A binder for this site had to cover an exposed face of β-strands where hydrophobic and aromatic side chains lay among acidic ones, with basic residues nearby. Covering nonpolar surface is usually favorable, but covering a charge strips away its water, and that cost must be repaid. The target was a DUF2283 domain-containing protein from Alphaproteobacteria, and the binder was a nanobody.

Target sequence: MKLSYDPKANVAYIRLRERRGDVETLEITADFFVDIDETGAVCGIELLNANEQLVAGDDGRLVFVNQMNGESGELRVA

Starting nanobody: EVQLVESGGGLVQAGGSLRLSCVASGITSNVNMMAWYRQPPGNERDWVATIALDRTRYADSVKGRFTVSRDNAKNTLYLQMNSLEPEDTATYYCWDIADFIWGQGTLVTVSS

Structure prediction before any mutation:
């Protein structure tokens, strides 16, 4: 899983998995899109207006927690 | 593997124009979300323009002078650069946002 975020461009992308075949992009909201591949799996999430969608709640930090193995981490993204 | 190859760079006089191309090749050729960045000599890579679906966005320094577009049939992203200034001198990179791939870059030099 990969996250790309550029606050100057105000866009982000979350890649859940590599796509298989062509992708259909579905609008959920004006600023939130889902990419679905030919297997019917969600392969990615497109975020427009990403500064407003990603900044709230965590003071510009991406927090990861793996409850199975106790790994945790934090990355300042804003 | 996905590869991006930029071309169209070169030496141009101030006030001139160039059109850069970025051709995507390989197994994954999704050009829905693409961007142009540039790295001036001795400086960090800086955002220039983004095309996402049918929406385009530009850095303030290039707005009105640069136009990003794409040809999905050719898997090609374009950057039309008009009214070039010496400050536009940089290596220009395309970025495939969904595939997390950078191109190799193409050098643009704008002389006065």
């Amino acid at each position: 899983m990969k996250l790309s975020y550029d606050p100057k461009a105000n866009v982000a992308y979350i890649r859940l998995r590599e796509r298989r075949g062509d992708v259909e992009t579905l609008e959920i909201t004006a600023d939130f899109f889902v990419d679905i591949d030919e297997t019917g799996a969600v392969c990615g999430i497109e975020l427009l207006n990403a500064n407003e969608q990603l900044v709230a709640g965590d003071d510009g930090r991406l927090v990861f927690v793996n409850q199975m193995n106790g790994e945790s981490g934090e990355l300042r993204v804003a | 593997e996905v590869q991006l190859v930029e071309s169209g760079g070169g030496l141009v006089q101030a006030g001139g124009s160039l059109r850069l191309s970025c051709v995507a090749s390989g197994i994954t050729s999704n050009v829905n979300m693409m961007a142009w960045y540039r790295q001036p000599p001795g400086n960090e890579r800086d955002w220039v323009a983004t095309i996402a679906l049918d929406r385009t966005r530009y850095a303030d320094s290039v707005k009105g002078r640069f136009t990003v577009s794409r040809d999905n049939a050719k898997n090609t992203l374009y950057l039309q650069m008009n009214s070039l200034e010496p400050e536009d001198t940089a290596t220009y990179y395309c970025w495939d946002i969904a595939d997390f791939i950078w191109g190799q870059g193409t050098l643009v030099t704008v002389s006065s």

Nothing was measured: every structure and outcome here came from computational prediction. Residues are numbered sequentially along each chain, not by an antibody scheme.

At the start, the binder's CDR1 loop met target Val11, Thr25 and Glu46. CDR2 reached toward target Phe33 and Leu48, and CDR3 lay on target Tyr13, Arg15 and the N-terminal strand. The framework touched target Asp6, Lys8 and Ala9.

The first candidate, N30I/L53D, was predicted to be neutral, so the starting design stayed. In CDR2, Leu53 had packed against target Thr25 and Phe33. Asp53 kept only Phe33 and brought its negative charge near target Glu27, while Ile30 in CDR1 found no steady partner. Binder Asn32 moved its hydrogen bond from target Thr25 to Glu46, perhaps offsetting the repulsion.

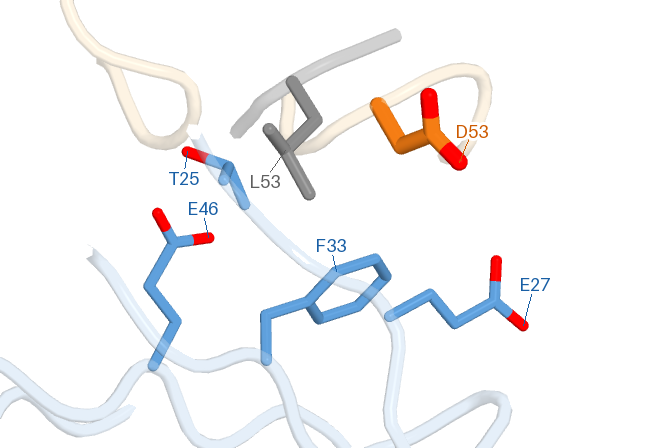
L53D beside target Thr25, Glu27 and Phe33, with the old side chain gray, the new one orange and target residues blue. Throughout, dashed lines are the polar contacts of just the one model drawn; the text counts only contacts that most of the models share.

T50W outperformed the starting design in silico and became the best design so far. Thr50 in CDR2 had only grazed target Ala9 and Val11. Tryptophan packed against both, reached target Leu48 and hydrogen-bonded to the Ala9 backbone. Its large ring probably filled an underused hydrophobic space, outweighing losses that included the salt bridge from binder Arg55 to target Asp31.

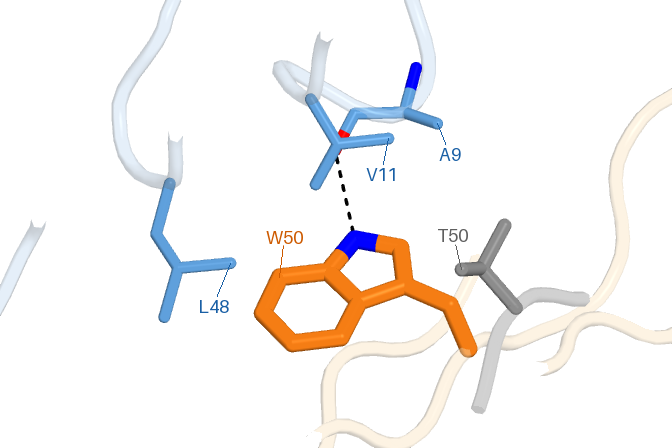
T50W with target Ala9, Val11 and Leu48.

T28E/A98Y was predicted to be damaging and was dropped. Ala98 in CDR3 had rested on target Tyr13, and tyrosine extended to target Arg19, Val23 and Asp35. Glu28 in CDR1 only brushed target Asp22. Crowding or neighboring negative charges may have hurt, but the added contacts did not explain the decline.

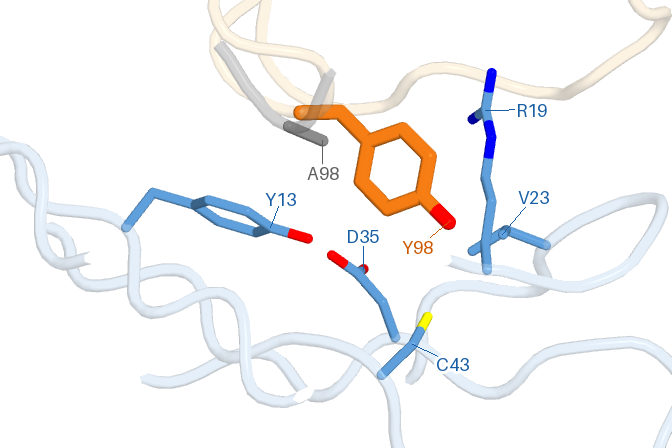
A98Y with target Tyr13, Arg19, Val23 and Asp35.

N30E/L53W was predicted to be tolerated, without displacing the T50W design. Trp53 kept the packing on target Thr25, left Phe33 and hydrogen-bonded to Glu46, while binder Asn32 lost its own bond to that glutamate. Glu30 had no lasting contact. The result looked like an even exchange.

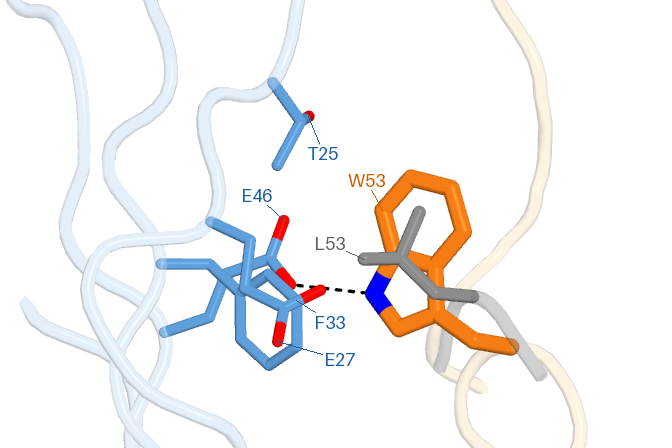
L53W with target Thr25, Phe33 and Glu46.

With T28Q/N30Y, predicted binding was essentially unchanged, and neither mutation was kept. Gln28 skimmed target Asp22 and Tyr30 skimmed target Arg19 and Val23, much like their predecessors. Side chains at this rim apparently had little to grip.

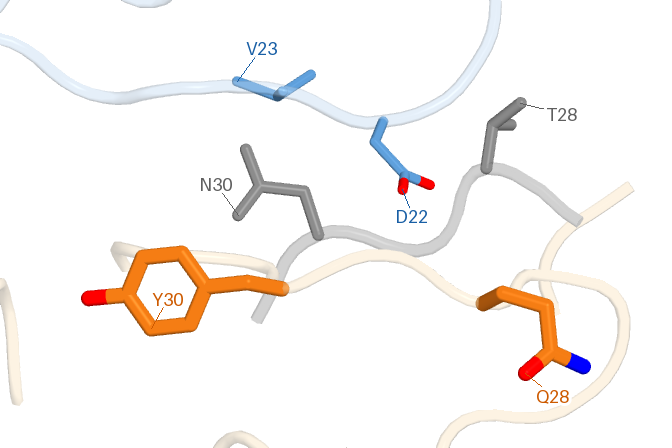
T28Q/N30Y with target Asp22 and Val23, the old binder laid onto the new pose.

The M33V/R55K candidate was expected to be a weaker binder and was set aside. Met33 in CDR1 had packed on target Val11 and Glu46, which the shorter valine scarcely reached. In CDR2, Lys55 preserved arginine's hydrogen bond to the target Ala30 backbone but lost its salt bridge to Glu27. Either loss could have been responsible.

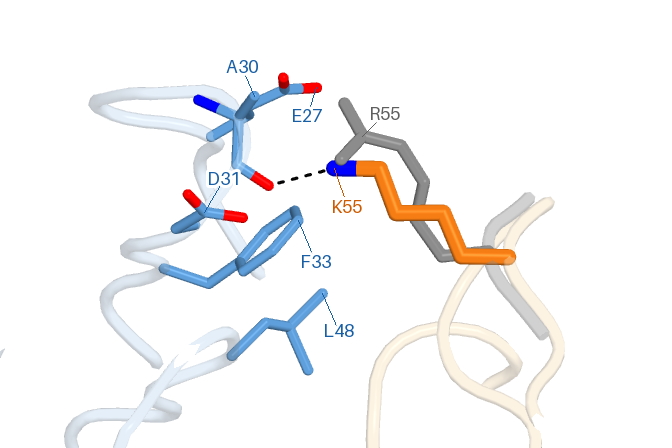
R55K with target Glu27, Ala30 and Asp31.

V31T/A98P was predicted to be advantageous and joined T50W in the best design so far. Position 31 in CDR1 had no stable contact before or after, and Pro98 sat on target Tyr13 as alanine had. Binder Met33 gained packing on Tyr13, and Tyr37 on target Asp6. Proline restricts the backbone and may have steadied CDR3, though neither mutation was tested alone.

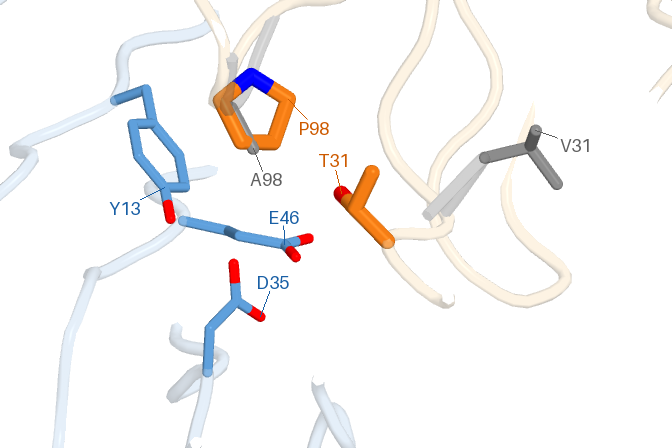
V31T/A98P with target Tyr13, Asp35 and Glu46.

M33K underperformed in silico and was not retained. Methionine had packed on target Tyr13 and Glu46. Lysine left Tyr13, hydrogen-bonded to target Thr25 and formed salt bridges with Asp35 and Glu46, while binder Trp50 lost its hold on target Ala9. The ion pairs may not have repaid the cost of dehydrating their charges.

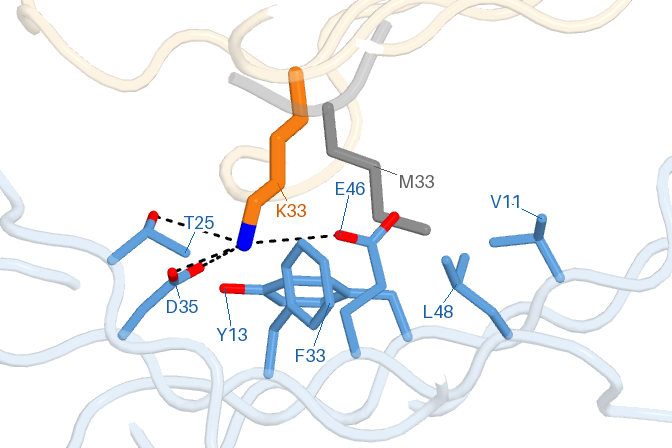
M33K with target Tyr13, Thr25, Asp35 and Glu46.

T31K/M33H was predicted to be deleterious and was also dropped. Lys31, like threonine, found no regular partner. His33 packed on target Tyr13, Phe33 and Glu46 and hydrogen-bonded to Asp35 and Glu46. These contacts looked favorable, although a rigid polar ring might have fitted less comfortably than flexible methionine. Lys31 could also have contributed.

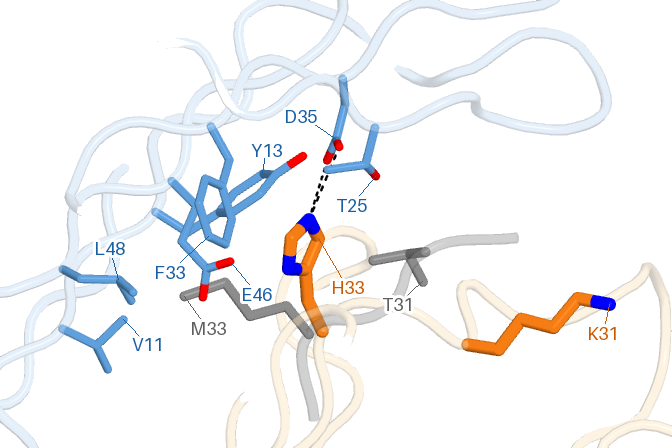
T31K/M33H with target Tyr13, Phe33, Asp35 and Glu46.

M33R was expected to be a much weaker binder, so methionine stayed. Arginine gave up target Tyr13 for a hydrogen bond to Thr25 and a salt bridge to Asp35. As with lysine, binder Trp50 lost its bond to the target Ala9 backbone, suggesting that a long, charged side chain here disturbed the surrounding fit.

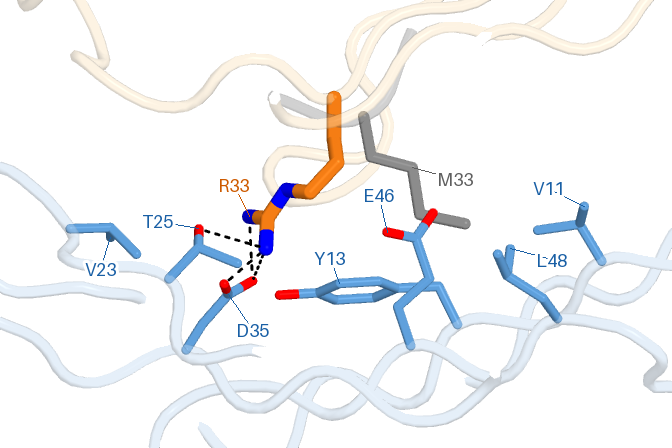
M33R with target Tyr13, Thr25, Asp35 and Glu46.

The CDR3 pair I97L/D99E was predicted to be neutral and was not adopted. Leucine packed on target Tyr13 as isoleucine had. Asp99 had formed a salt bridge with target Arg19, whereas the longer glutamate merely grazed Arg15 and Arg19. That bridge therefore seemed dispensable here.

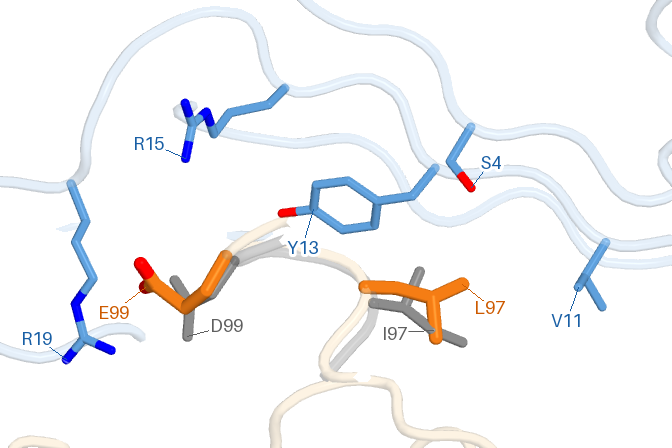
I97L/D99E with target Tyr13, Arg15 and Arg19.

N30T was predicted to be tolerated, leaving the best design so far in place. Asparagine's faint touch on target Val23 disappeared, while neighboring binder Ser29 gained hydrogen bonds to target Arg19 and Asp22. Such exposed bonds compete with water, which may be why they brought no clear gain.

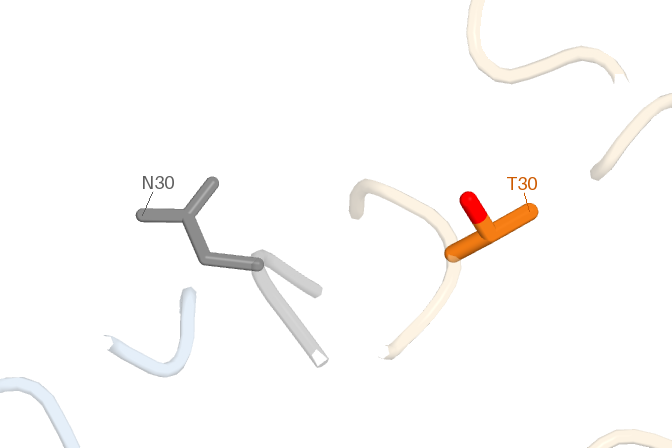
N30T, with the old binder laid onto the new pose and no target residue close enough to draw.

P98V/D99W was predicted to be severely damaging and was discarded. Val98 still packed on target Tyr13 and added packing and a backbone hydrogen bond to Arg19. Trp99 lay against that arginine in place of the salt bridge. Since the bridge had seemed dispensable, losing proline's rigidity or accommodating a bulky ring was a likelier cause.

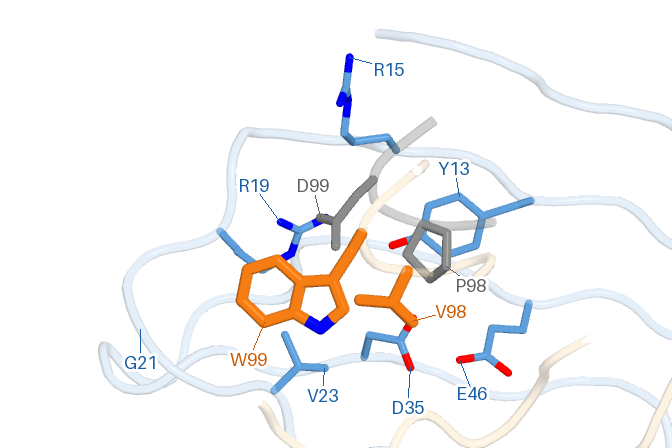
P98V/D99W with target Tyr13, Arg15 and Arg19.

T28G/F100L performed about level with the best design so far in silico and was not kept. Phe100 in CDR3 had covered target Lys2, Leu3, Ser4 and Arg15, while leucine only skimmed Lys2 and Ser4. In CDR1, the Gly28 backbone and Thr31 gained hydrogen bonds to target Arg19, possibly compensating for the lost ring.

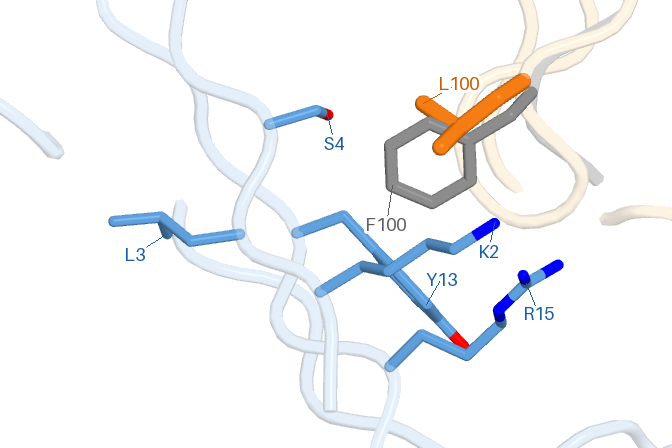
F100L with target Lys2, Leu3, Ser4 and Arg15.

A52L was predicted to be neutral, and alanine remained. The larger CDR2 side chain turned glancing contacts with target Phe33, Glu46 and Leu48 into packing. However, binder Met33 lost its packing on target Tyr13 and Glu46, and Trp50 on Ala9. Filling this space apparently came at the neighbors' expense.

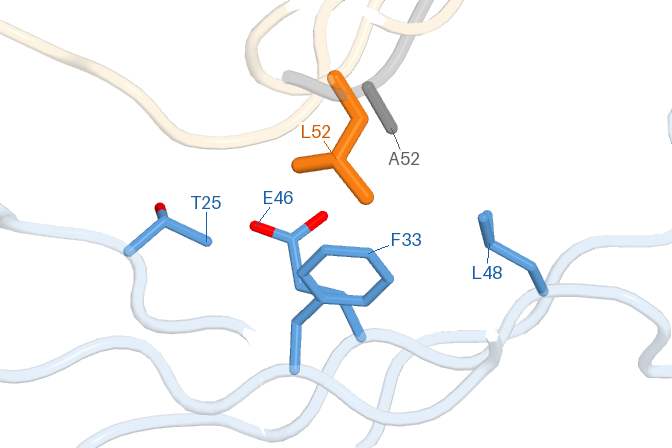
A52L with target Phe33, Glu46 and Leu48.

S29Y/F100I underperformed in silico and went no further. Tyr29 in CDR1 lost serine's slight contact with target Arg19, and Ile100 retained only target Lys2 from phenylalanine's patch. A branched side chain probably covered this strand less well than a flat ring, but the tolerated leucine candidate cautioned against blaming position 100 alone.

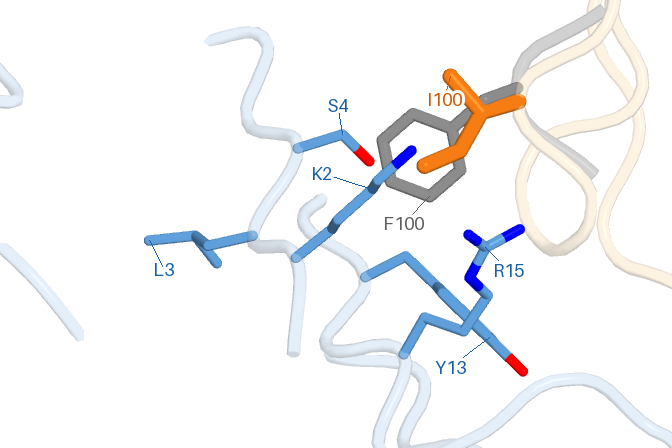
F100I with target Lys2, Leu3, Ser4 and Arg15.

N32T/I97P was predicted to be beneficial and was carried into the best design so far. Asn32 in CDR1 had hardly reached target Thr25, whereas threonine packed on Val23 and Asp35. Pro97 kept isoleucine's contact with target Tyr13. Binder Ile27 also settled on target Arg19, and Thr28 hydrogen-bonded to Asp22. Better CDR1 seating, a stiffer CDR3 or both could have helped.

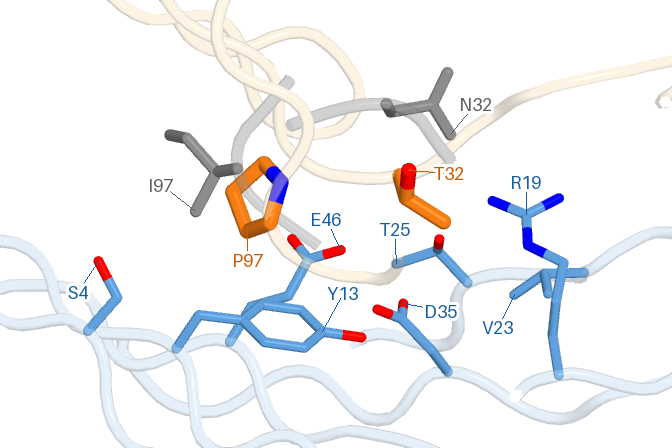
N32T/I97P with target Tyr13, Val23, Thr25 and Asp35.

T32S/D96Y was predicted to be tolerated but was not taken forward. Lacking threonine's methyl group, Ser32 exchanged packing on target Val23 and Asp35 for hydrogen bonds to Thr25, Asp35 and Glu46. Tyr96 in CDR3 stayed peripheral, like the aspartate. Position 32 seemed to accept either small hydroxyl-bearing residue.

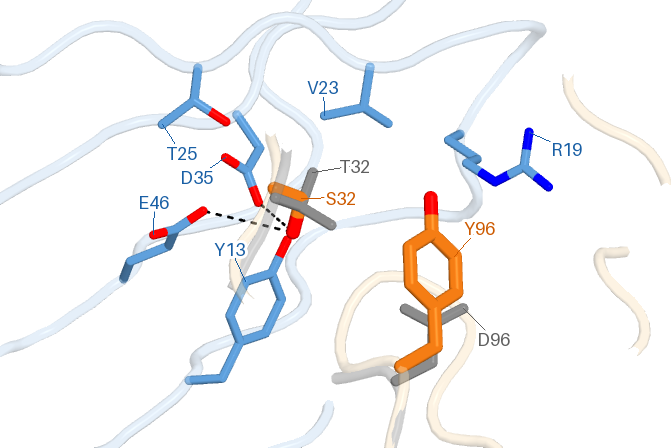
T32S/D96Y with target Arg19, Val23, Asp35 and Glu46.

On this newer background, M33K was expected to be a far weaker binder and was rejected. Methionine had packed on target Val11 and Glu46, with a backbone hydrogen bond to Glu46. Lysine again formed salt bridges with target Asp35 and Glu46, but left Val11. Binder Thr32 lost its packing and Thr31 its hydrogen bond to target Thr25, suggesting that the charge unseated CDR1.

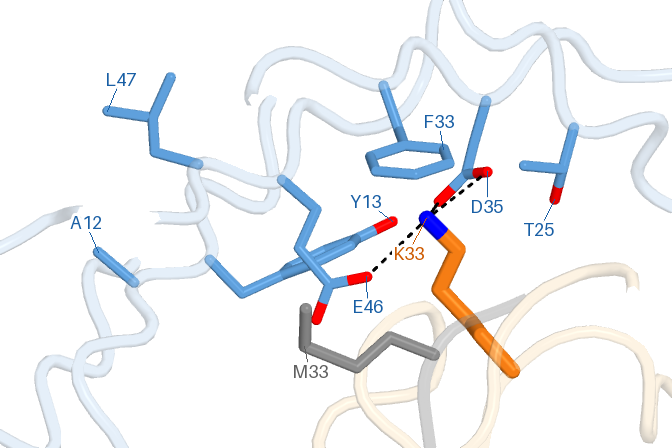
M33K with target Tyr13, Thr25, Asp35 and Glu46.

The best design overall carried V31T/N32T/T50W/I97P/A98P. It far outperformed the starting nanobody in silico, and its interface was modelled with confidence.

Final nanobody: EVQLVESGGGLVQAGGSLRLSCVASGITSNTTMMAWYRQPPGNERDWVAWIALDRTRYADSVKGRFTVSRDNAKNTLYLQMNSLEPEDTATYYCWDPPDFIWGQGTLVTVSS

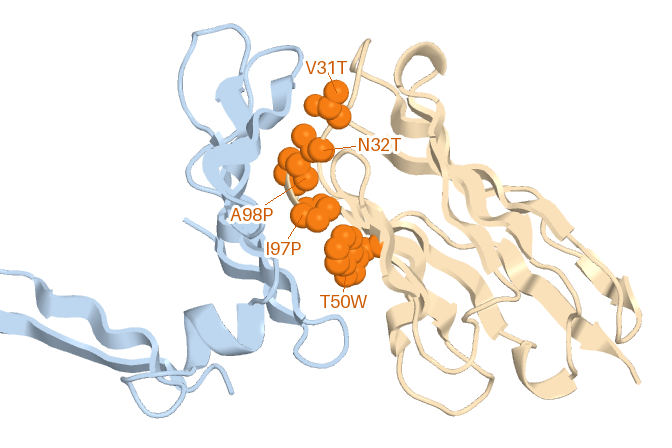
The whole final complex, with the target pale blue, the binder pale orange and side chains that differ from the start as orange spheres.

The predictions favored close packing with little added charge. The clearest gain was tryptophan at binder position 50, covering target Val11 and Leu48 and hydrogen-bonding to the Ala9 backbone. Position 33 favored flexible, uncharged methionine. Prolines at 97 and 98 suited target Tyr13, and threonines at 31 and 32 suited the strand bearing target Val23 and Thr25, although these arrived in pairs and shared the credit.

Around that core, the preferred design kept binder Arg55 against target Glu27 and Ala30, Leu53 against target Phe33, and Phe100 on the N-terminal strand, though positions 53 and 100 allowed some substitution. Framework Tyr37, Asp46 and Trp47 held target Asp6, Lys8 and Ala9 and were never varied. Changes at binder positions 28 to 30 offered no predicted gain. The models warned against bulky aromatics at 98 or 99, tested only in pairs, and most firmly against lysine or arginine at 33, however inviting the target's Asp35 and Glu46 looked.